Researcher: The target is a SpaA-like prealbumin fold domain-containing protein from Cytophagales, possibly just one domain of it: MSFANFSFTNTDRTDDQIFNTNLKLTVLDEMGNPVEGATIKLYENEEDYNASENHIKEVFKTDKRGRVTIKDLDAEKYFVNVEKGDLNNYMTGNIVGPLENAKLNKANIIIN

The starting design is a 64-residue minibinder: MEKEYTIRAYLKKGKVRLEVEVDGKSISYPDVSELSEDDDFRITRLFINKYGPKNVSFLFYDEE

Predicted complex (target, then binder):
Amino acid sequence: MSFANFSFTNTDRTDDQIFNTNLKLTVLDEMGNPVEGATIKLYENEEDYNASENHIKEVFKTDKRGRVTIKDLDAEKYFVNVEKGDLNNYMTGNIVGPLENAKLNKANIIIN
Amino acid sequence: MEKEYTIRAYLKKGKVRLEVEVDGKSISYPDVSELSEDDDFRITRLFINKYGPKNVSFLFYDEE
Repeated sequence: MSFANFSFTNTDRTDDQIFNTNLKLTVLDEMGNPVEGATIKLYENEEDYNASENHIKEVFKTDKRGRVTIKDLDAEKYFVNVEKGDLNNYMTGNIVGPLENAKLNKANIIIN
Repeated sequence: MEKEYTIRAYLKKGKVRLEVEVDGKSISYPDVSELSEDDDFRITRLFINKYGPKNVSFLFYDEE
């Protein structure tokens, strides 16, 4: 008898968190071609980015269309390292953000 | 002294609206109806080249 009372009061409030803050990255070369198998590391601050230490979550890899979706992000701005072989994003865009909350944020990262 | 630029492109039916934020202060641009959805690479590249890789974030959003 008591379970019906609990379930009725709590479930309606969880809908406030339907979307997490997500980031879809597309990695492109200088010709605009997608780059499969590029590695992506996210850092929450410039110091960690410069030191290549304490990336958040796992190391990501791009798919056949040069893309990866990174979910459930908590910080507003990220420093991004992208590499494939000798190509990197050092001179072609290292920051993403501030992200809009509860949305799919999309960005392109160019490597050369 | 370097300024930070956040460019947001809102895409709806082949029409692009840009919002630019400079050092946290919003500056809106008029609609940029001449840009297509295929221009996202060129727009990203242009802004990075103009303002530098540590100073620009370019974000895209689909609007329905």

Where do they meet?

Modeller: Mainly along the target's loops and strands from Y90 to I110, with a patch around its L28 and outlying residues such as E46 and K77. The binder faces this site with strands 1 and 4, helix 1 and nearby loops. Every structure and outcome here is a prediction, with no binding measurements behind it. Each design is compared with the baseline, the best so far.

Researcher: What does T6→V do in strand 1?

Modeller: Predicted binding is essentially unchanged, so the baseline stays. Threonine hydrogen-bonds to the target's G97 backbone and rests against P98. Valine is similar in shape but lacks the hydroxyl, and only grazes both. The binder's P53 also loses its backbone bond to target N94.

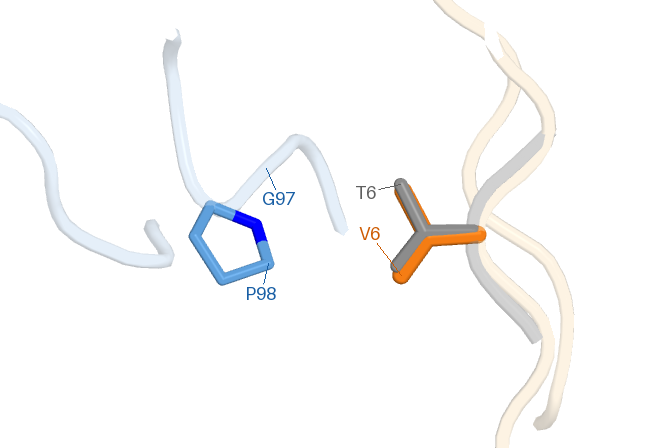
T6→V beside target G97 and P98, with the old side chain gray, the new one orange and target residues blue. In every panel, a dashed line is a polar contact in that particular model; the description keeps to bonds found in a majority of the models.

Researcher: And P53→I, in the loop after the helix?

Modeller: It ranks far worse. Proline lies against target M91 and T92 and makes that backbone bond with N94, while isoleucine holds no lasting contact. Binder D40 and T44 gain contacts with target N108 and I110, without compensating. Proline's ring may hold the loop in shape.

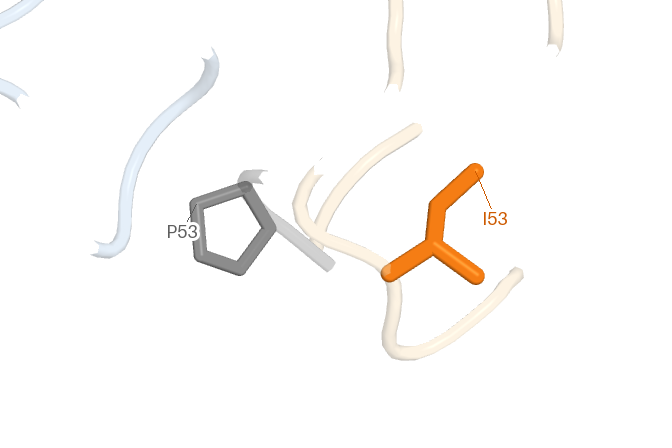
P53→I, with the old binder laid onto the new pose and no target residue close enough to draw.

Researcher: What about F41→Y in the helix?

Modeller: Predicted affinity is about the same, and phenylalanine stays. Both rings touch target L28, G32 and I110. Tyrosine trades contact with M31 for a hydrogen bond to the E30 backbone, while the binder's T6 loses its bond to target G97.

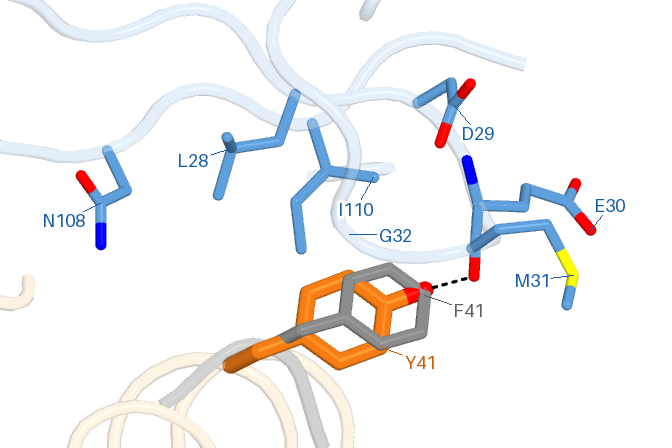
F41→Y among target L28, E30, M31, G32 and I110.

Researcher: How do R8→F in strand 1 and D62→E in strand 4 fare together?

Modeller: They are predicted to diminish binding sharply, and the binder cannot be placed reliably. In the baseline, R8 bonds to the target's P98 backbone and forms a salt bridge with E100, while D62 pairs with target K106. Phenylalanine can make neither of arginine's bonds and glutamate lengthens the acidic side chain, but this design cannot separate their effects.

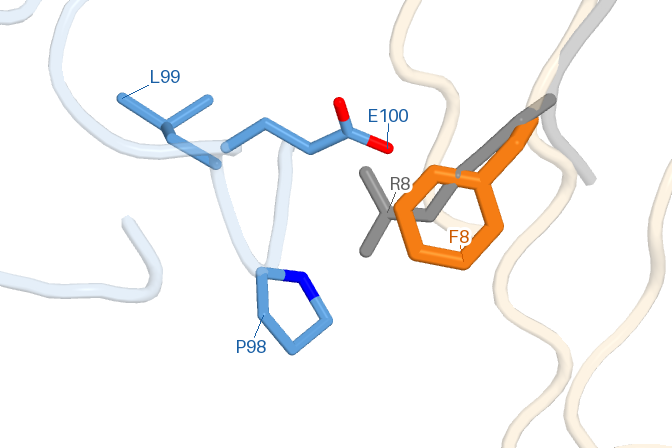
R8→F near target P98, L99 and E100, with the variant laid onto the earlier pose.

Researcher: And R8→H alone?

Modeller: It underperforms badly in silico, with an uncertain pose. Histidine is shorter and mostly neutral, so arginine's reach and charge are probably needed to engage target P98 and E100 together.

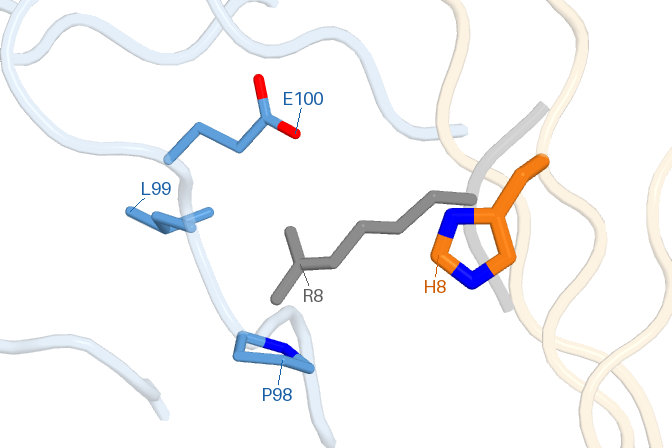
R8→H near target P98, L99 and E100.

Researcher: What happens with P53→L?

Modeller: Predicted binding is greatly reduced, and no dependable pose emerges. Leucine is hydrophobic like isoleucine, so proline's fit against target M91 and T92 seems to depend on more than a nonpolar surface.

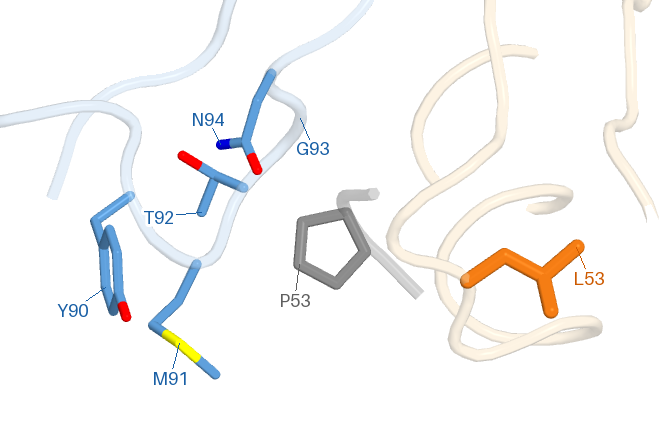
P53→L beside target Y90 to N94, with the variant laid onto the earlier pose.

Researcher: How does T44→Q do in the helix?

Modeller: Predicted binding is improved, and this becomes the baseline. Threonine only brushes target N108 and I110, whereas the longer glutamine hydrogen-bonds to the N108 backbone. That reach plausibly explains the gain, although binder R8 and Y61 lose some packing against target E100 and K103, respectively.

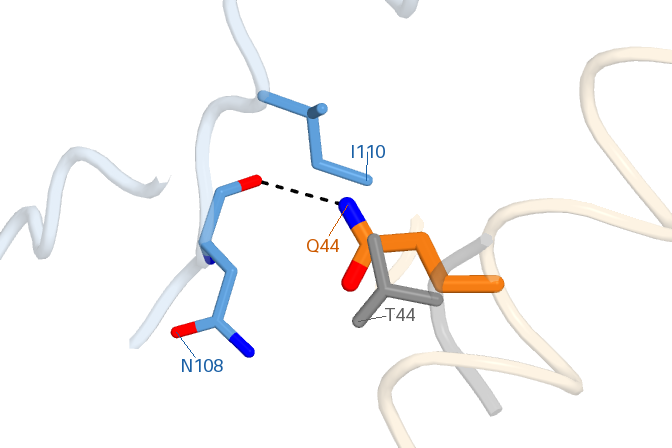
T44→Q beside target N108 and I110.

Researcher: What about S57→I in strand 4?

Modeller: Predicted affinity is much lower, with no trustworthy pose. Serine nestles against target I95 and V96 and bonds to the G97 backbone. Isoleucine removes the hydroxyl and adds branched bulk, either of which could spoil the fit.

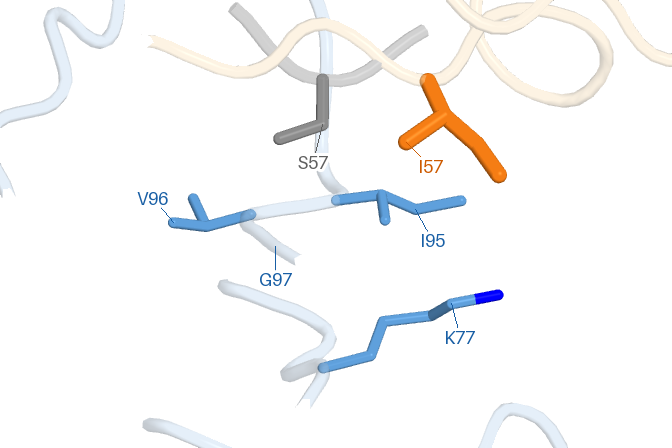
S57→I near target K77, I95, V96 and G97.

Researcher: And Y10→H in strand 1 with L59→Y in strand 4?

Modeller: The pair ranks far worse, leaving the binder's position unclear. Baseline Y10 bonds to target E100, and L59 lies against target G97. Histidine may fall short, or tyrosine may crowd the glycine, but neither edit is isolated.

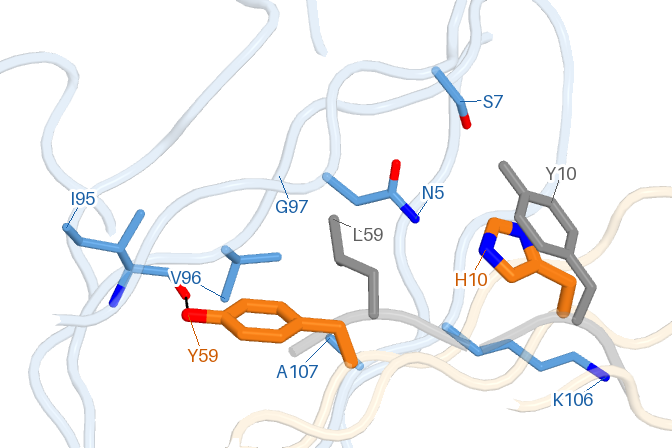
L59→Y and Y10→H, with target residues including I95, V96, G97, K106 and A107.

Researcher: What does F41→L do?

Modeller: It is predicted to boost binding, and joins Q44 in the baseline. Phenylalanine spreads across target L28, E30, M31, G32 and I110, while leucine touches L28 and N108. The binder's R8 also regains its packing against target E100. A smaller hydrophobic side chain may let the binder settle more comfortably.

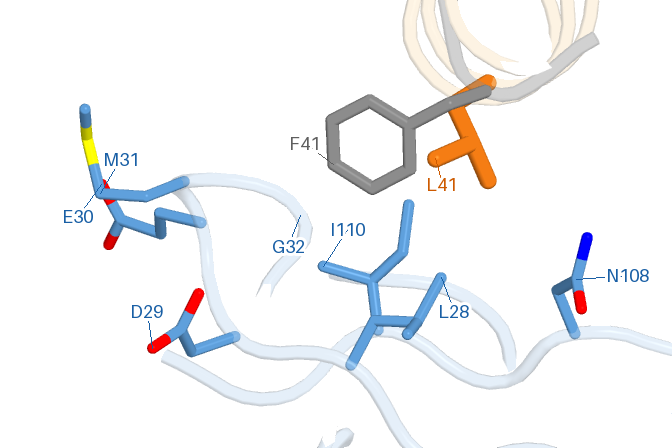
F41→L among target L28, E30, G32, N108 and I110.

Researcher: How about T6→R with Y61→F in strand 4?

Modeller: Predicted binding is strongly reduced. Arginine touches target P98 in place of threonine's bond to G97. Phenylalanine stays against target E100 and N105, but loses K103 and tyrosine's hydrogen bond to N105. Binder F60 gains packing and K54 loses some, so the effects are dispersed, and neither edit can be singled out.

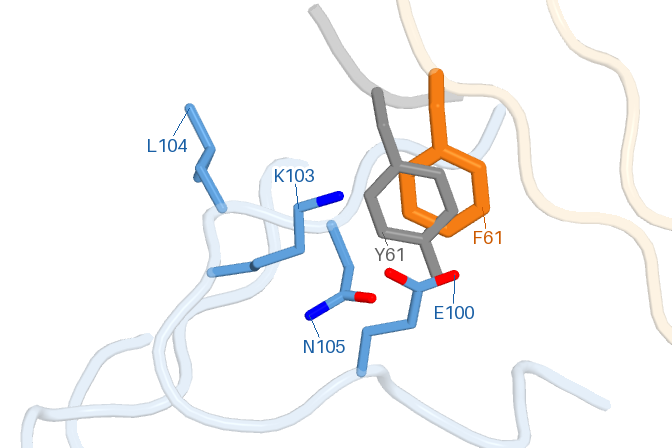
Y61→F beside target E100, K103, L104 and N105.

Researcher: And K54→L in the loop?

Modeller: It underperforms by a wide margin in silico, and its pose is unreliable. Lysine forms a salt bridge with target E46, bonds to N50 and lies along Y49 and N94. Leucine offers hydrocarbon without the charged tip, which is probably the important loss.

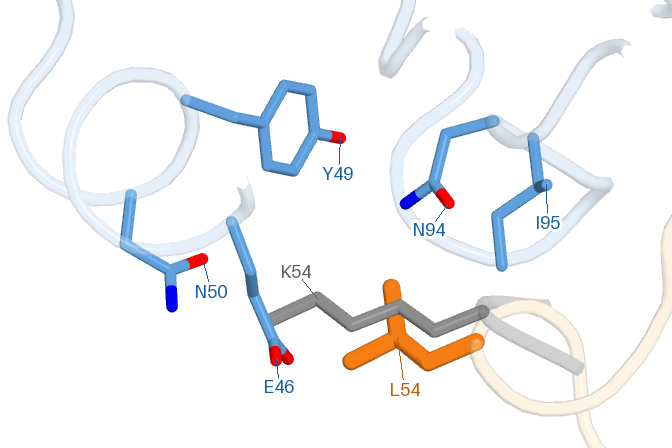
K54→L near target E46, Y49, N50 and N94.

Researcher: What does T6→V do on the present baseline?

Modeller: Predicted affinity is practically level, so threonine stays. Valine replaces the hydrogen bond to target G97 with simple packing, which suggests that bond is dispensable.

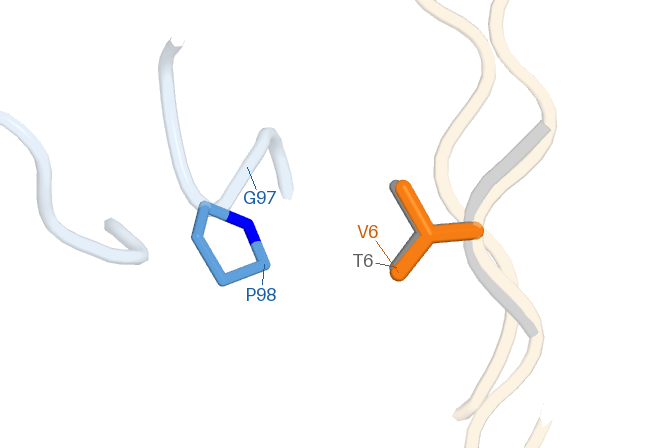
T6→V beside target G97 and P98.

Researcher: And P53→L on this baseline?

Modeller: It ranks far worse. Leucine keeps none of proline's contacts with target M91, G93 and N94. Binder R45 loses its packing against target I110, and I48 loses T92 and G93, although Q44 gains a bond to target N108. The disturbance appears to spread into the helix.

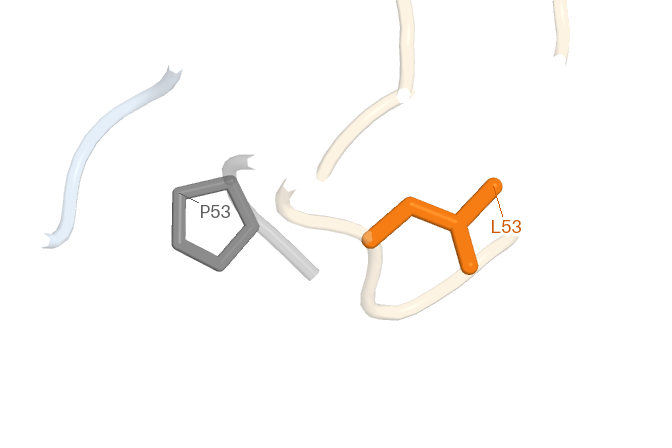
P53→L, with the old binder laid onto the new pose and no target residue near enough to show.

Researcher: What about L59→F with its neighbour F60→Y?

Modeller: Predicted affinity is lower. Phenylalanine at 59 extends beyond target G97 to V96, L99, N105 and A107. Tyrosine at 60 keeps the backbone bond with target K106, but its packing shifts from K106 to N108. Binder L41 and S57 lose touch with target N108 and I95, respectively. Broader contact need not mean a better fit, though either edit could be responsible.

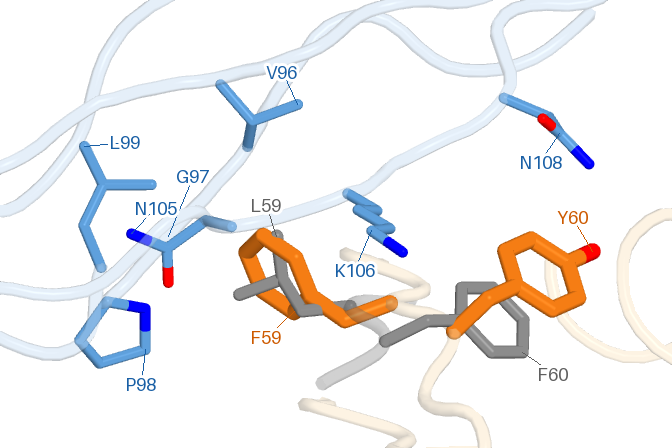
L59→F and F60→Y near target V96, G97, L99, N105, K106 and N108.

Researcher: And L59→A?

Modeller: It is predicted to diminish binding severely, with no convincing pose. Glycine has no side chain, so leucine probably fills space over target G97 that alanine leaves empty. It may also support the binder's own fold.

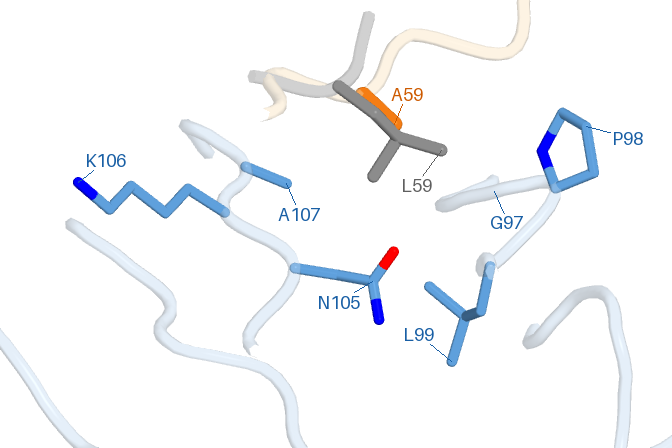
L59→A near target G97, P98, L99, N105, K106 and A107.

Researcher: How does I48→Q fare in the helix?

Modeller: Predicted binding is roughly unchanged, and isoleucine stays. Its packing against target T92 and G93 gives way to a hydrogen bond with the T92 backbone. Binder Q44 gains a bond to target N108, while P53 loses its bond to target N94. These and other shifts seem to balance.

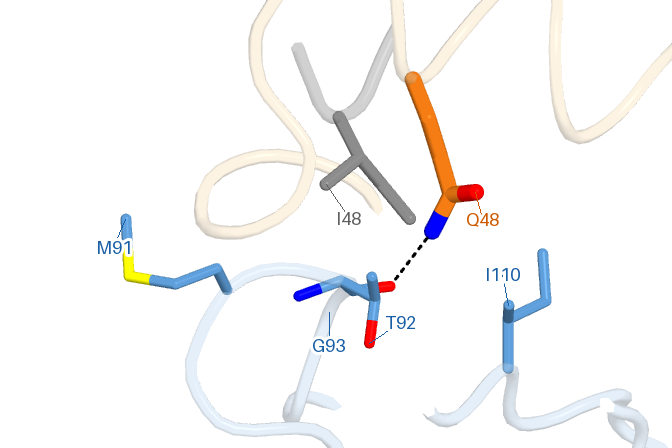
I48→Q beside target M91, T92, G93 and I110.

Researcher: What about E2→R and S33→P, both in loops?

Modeller: The design outperforms the baseline in silico, and both edits are kept. Neither position holds a lasting contact with the target, before or after, so the contacts do not explain the gain. Altered charge or a stiffer loop might contribute.

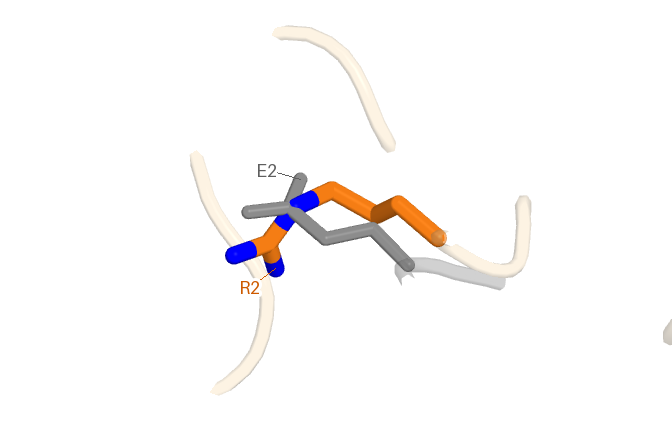
E2→R, with no target residue close enough to draw.

Researcher: And E4→R, near the amino terminus, with L59→Y?

Modeller: Predicted binding is heavily reduced, and the pose is uncertain. Arginine reverses the charge that pairs with target K77, while tyrosine puts a large ring where leucine meets target G97. Either could be at fault.

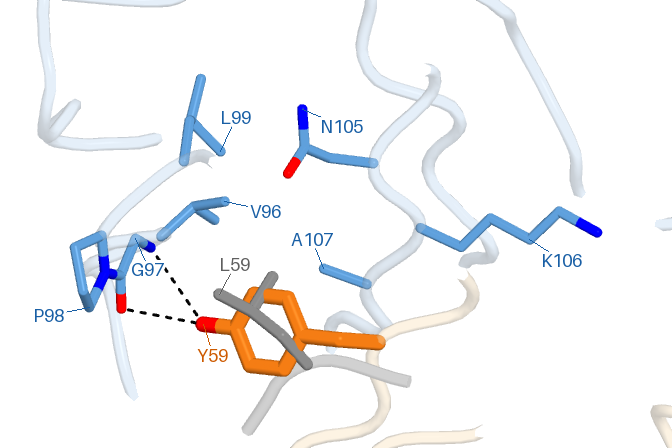
L59→Y near target V96, G97, L99, N105, K106 and A107.

Researcher: Which design is best overall?

Modeller: The one carrying T44→Q, F41→L, E2→R and S33→P. It ranks far better than the start, and its interface is predicted with confidence: MRKEYTIRAYLKKGKVRLEVEVDGKSISYPDVPELSEDDDLRIQRLFINKYGPKNVSFLFYDEE

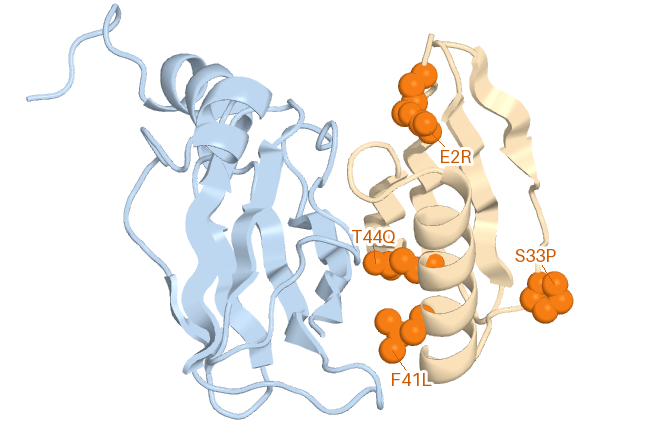
The final complex, with the target pale blue, the binder pale orange and the side chains that differ from the start as orange spheres.

Researcher: What does this target want from a binder?

Modeller: The predictions favor long, positive side chains at binder positions 8 and 54, facing target E100 and E46. Along the target's M91 to G97 stretch, they favor proline at 53, a small hydroxyl-bearing serine at 57 and leucine at 59. In the helix, they prefer leucine to an aromatic ring at 41, against target L28, and glutamine at 44 to reach the N108 backbone. Valine at 6 and glutamine at 48 are tolerated.

Binder E4, Y10, F60, Y61 and D62 also carry contacts, and R2 and P33 accompany a predicted gain, but these positions change only in pairs, so their individual worth is unknown. The predictions argue against replacing P53, removing the charge at 8 or 54, putting isoleucine at 57 or shrinking L59. Aromatic rings at 59 also look risky, though they appear only alongside other edits.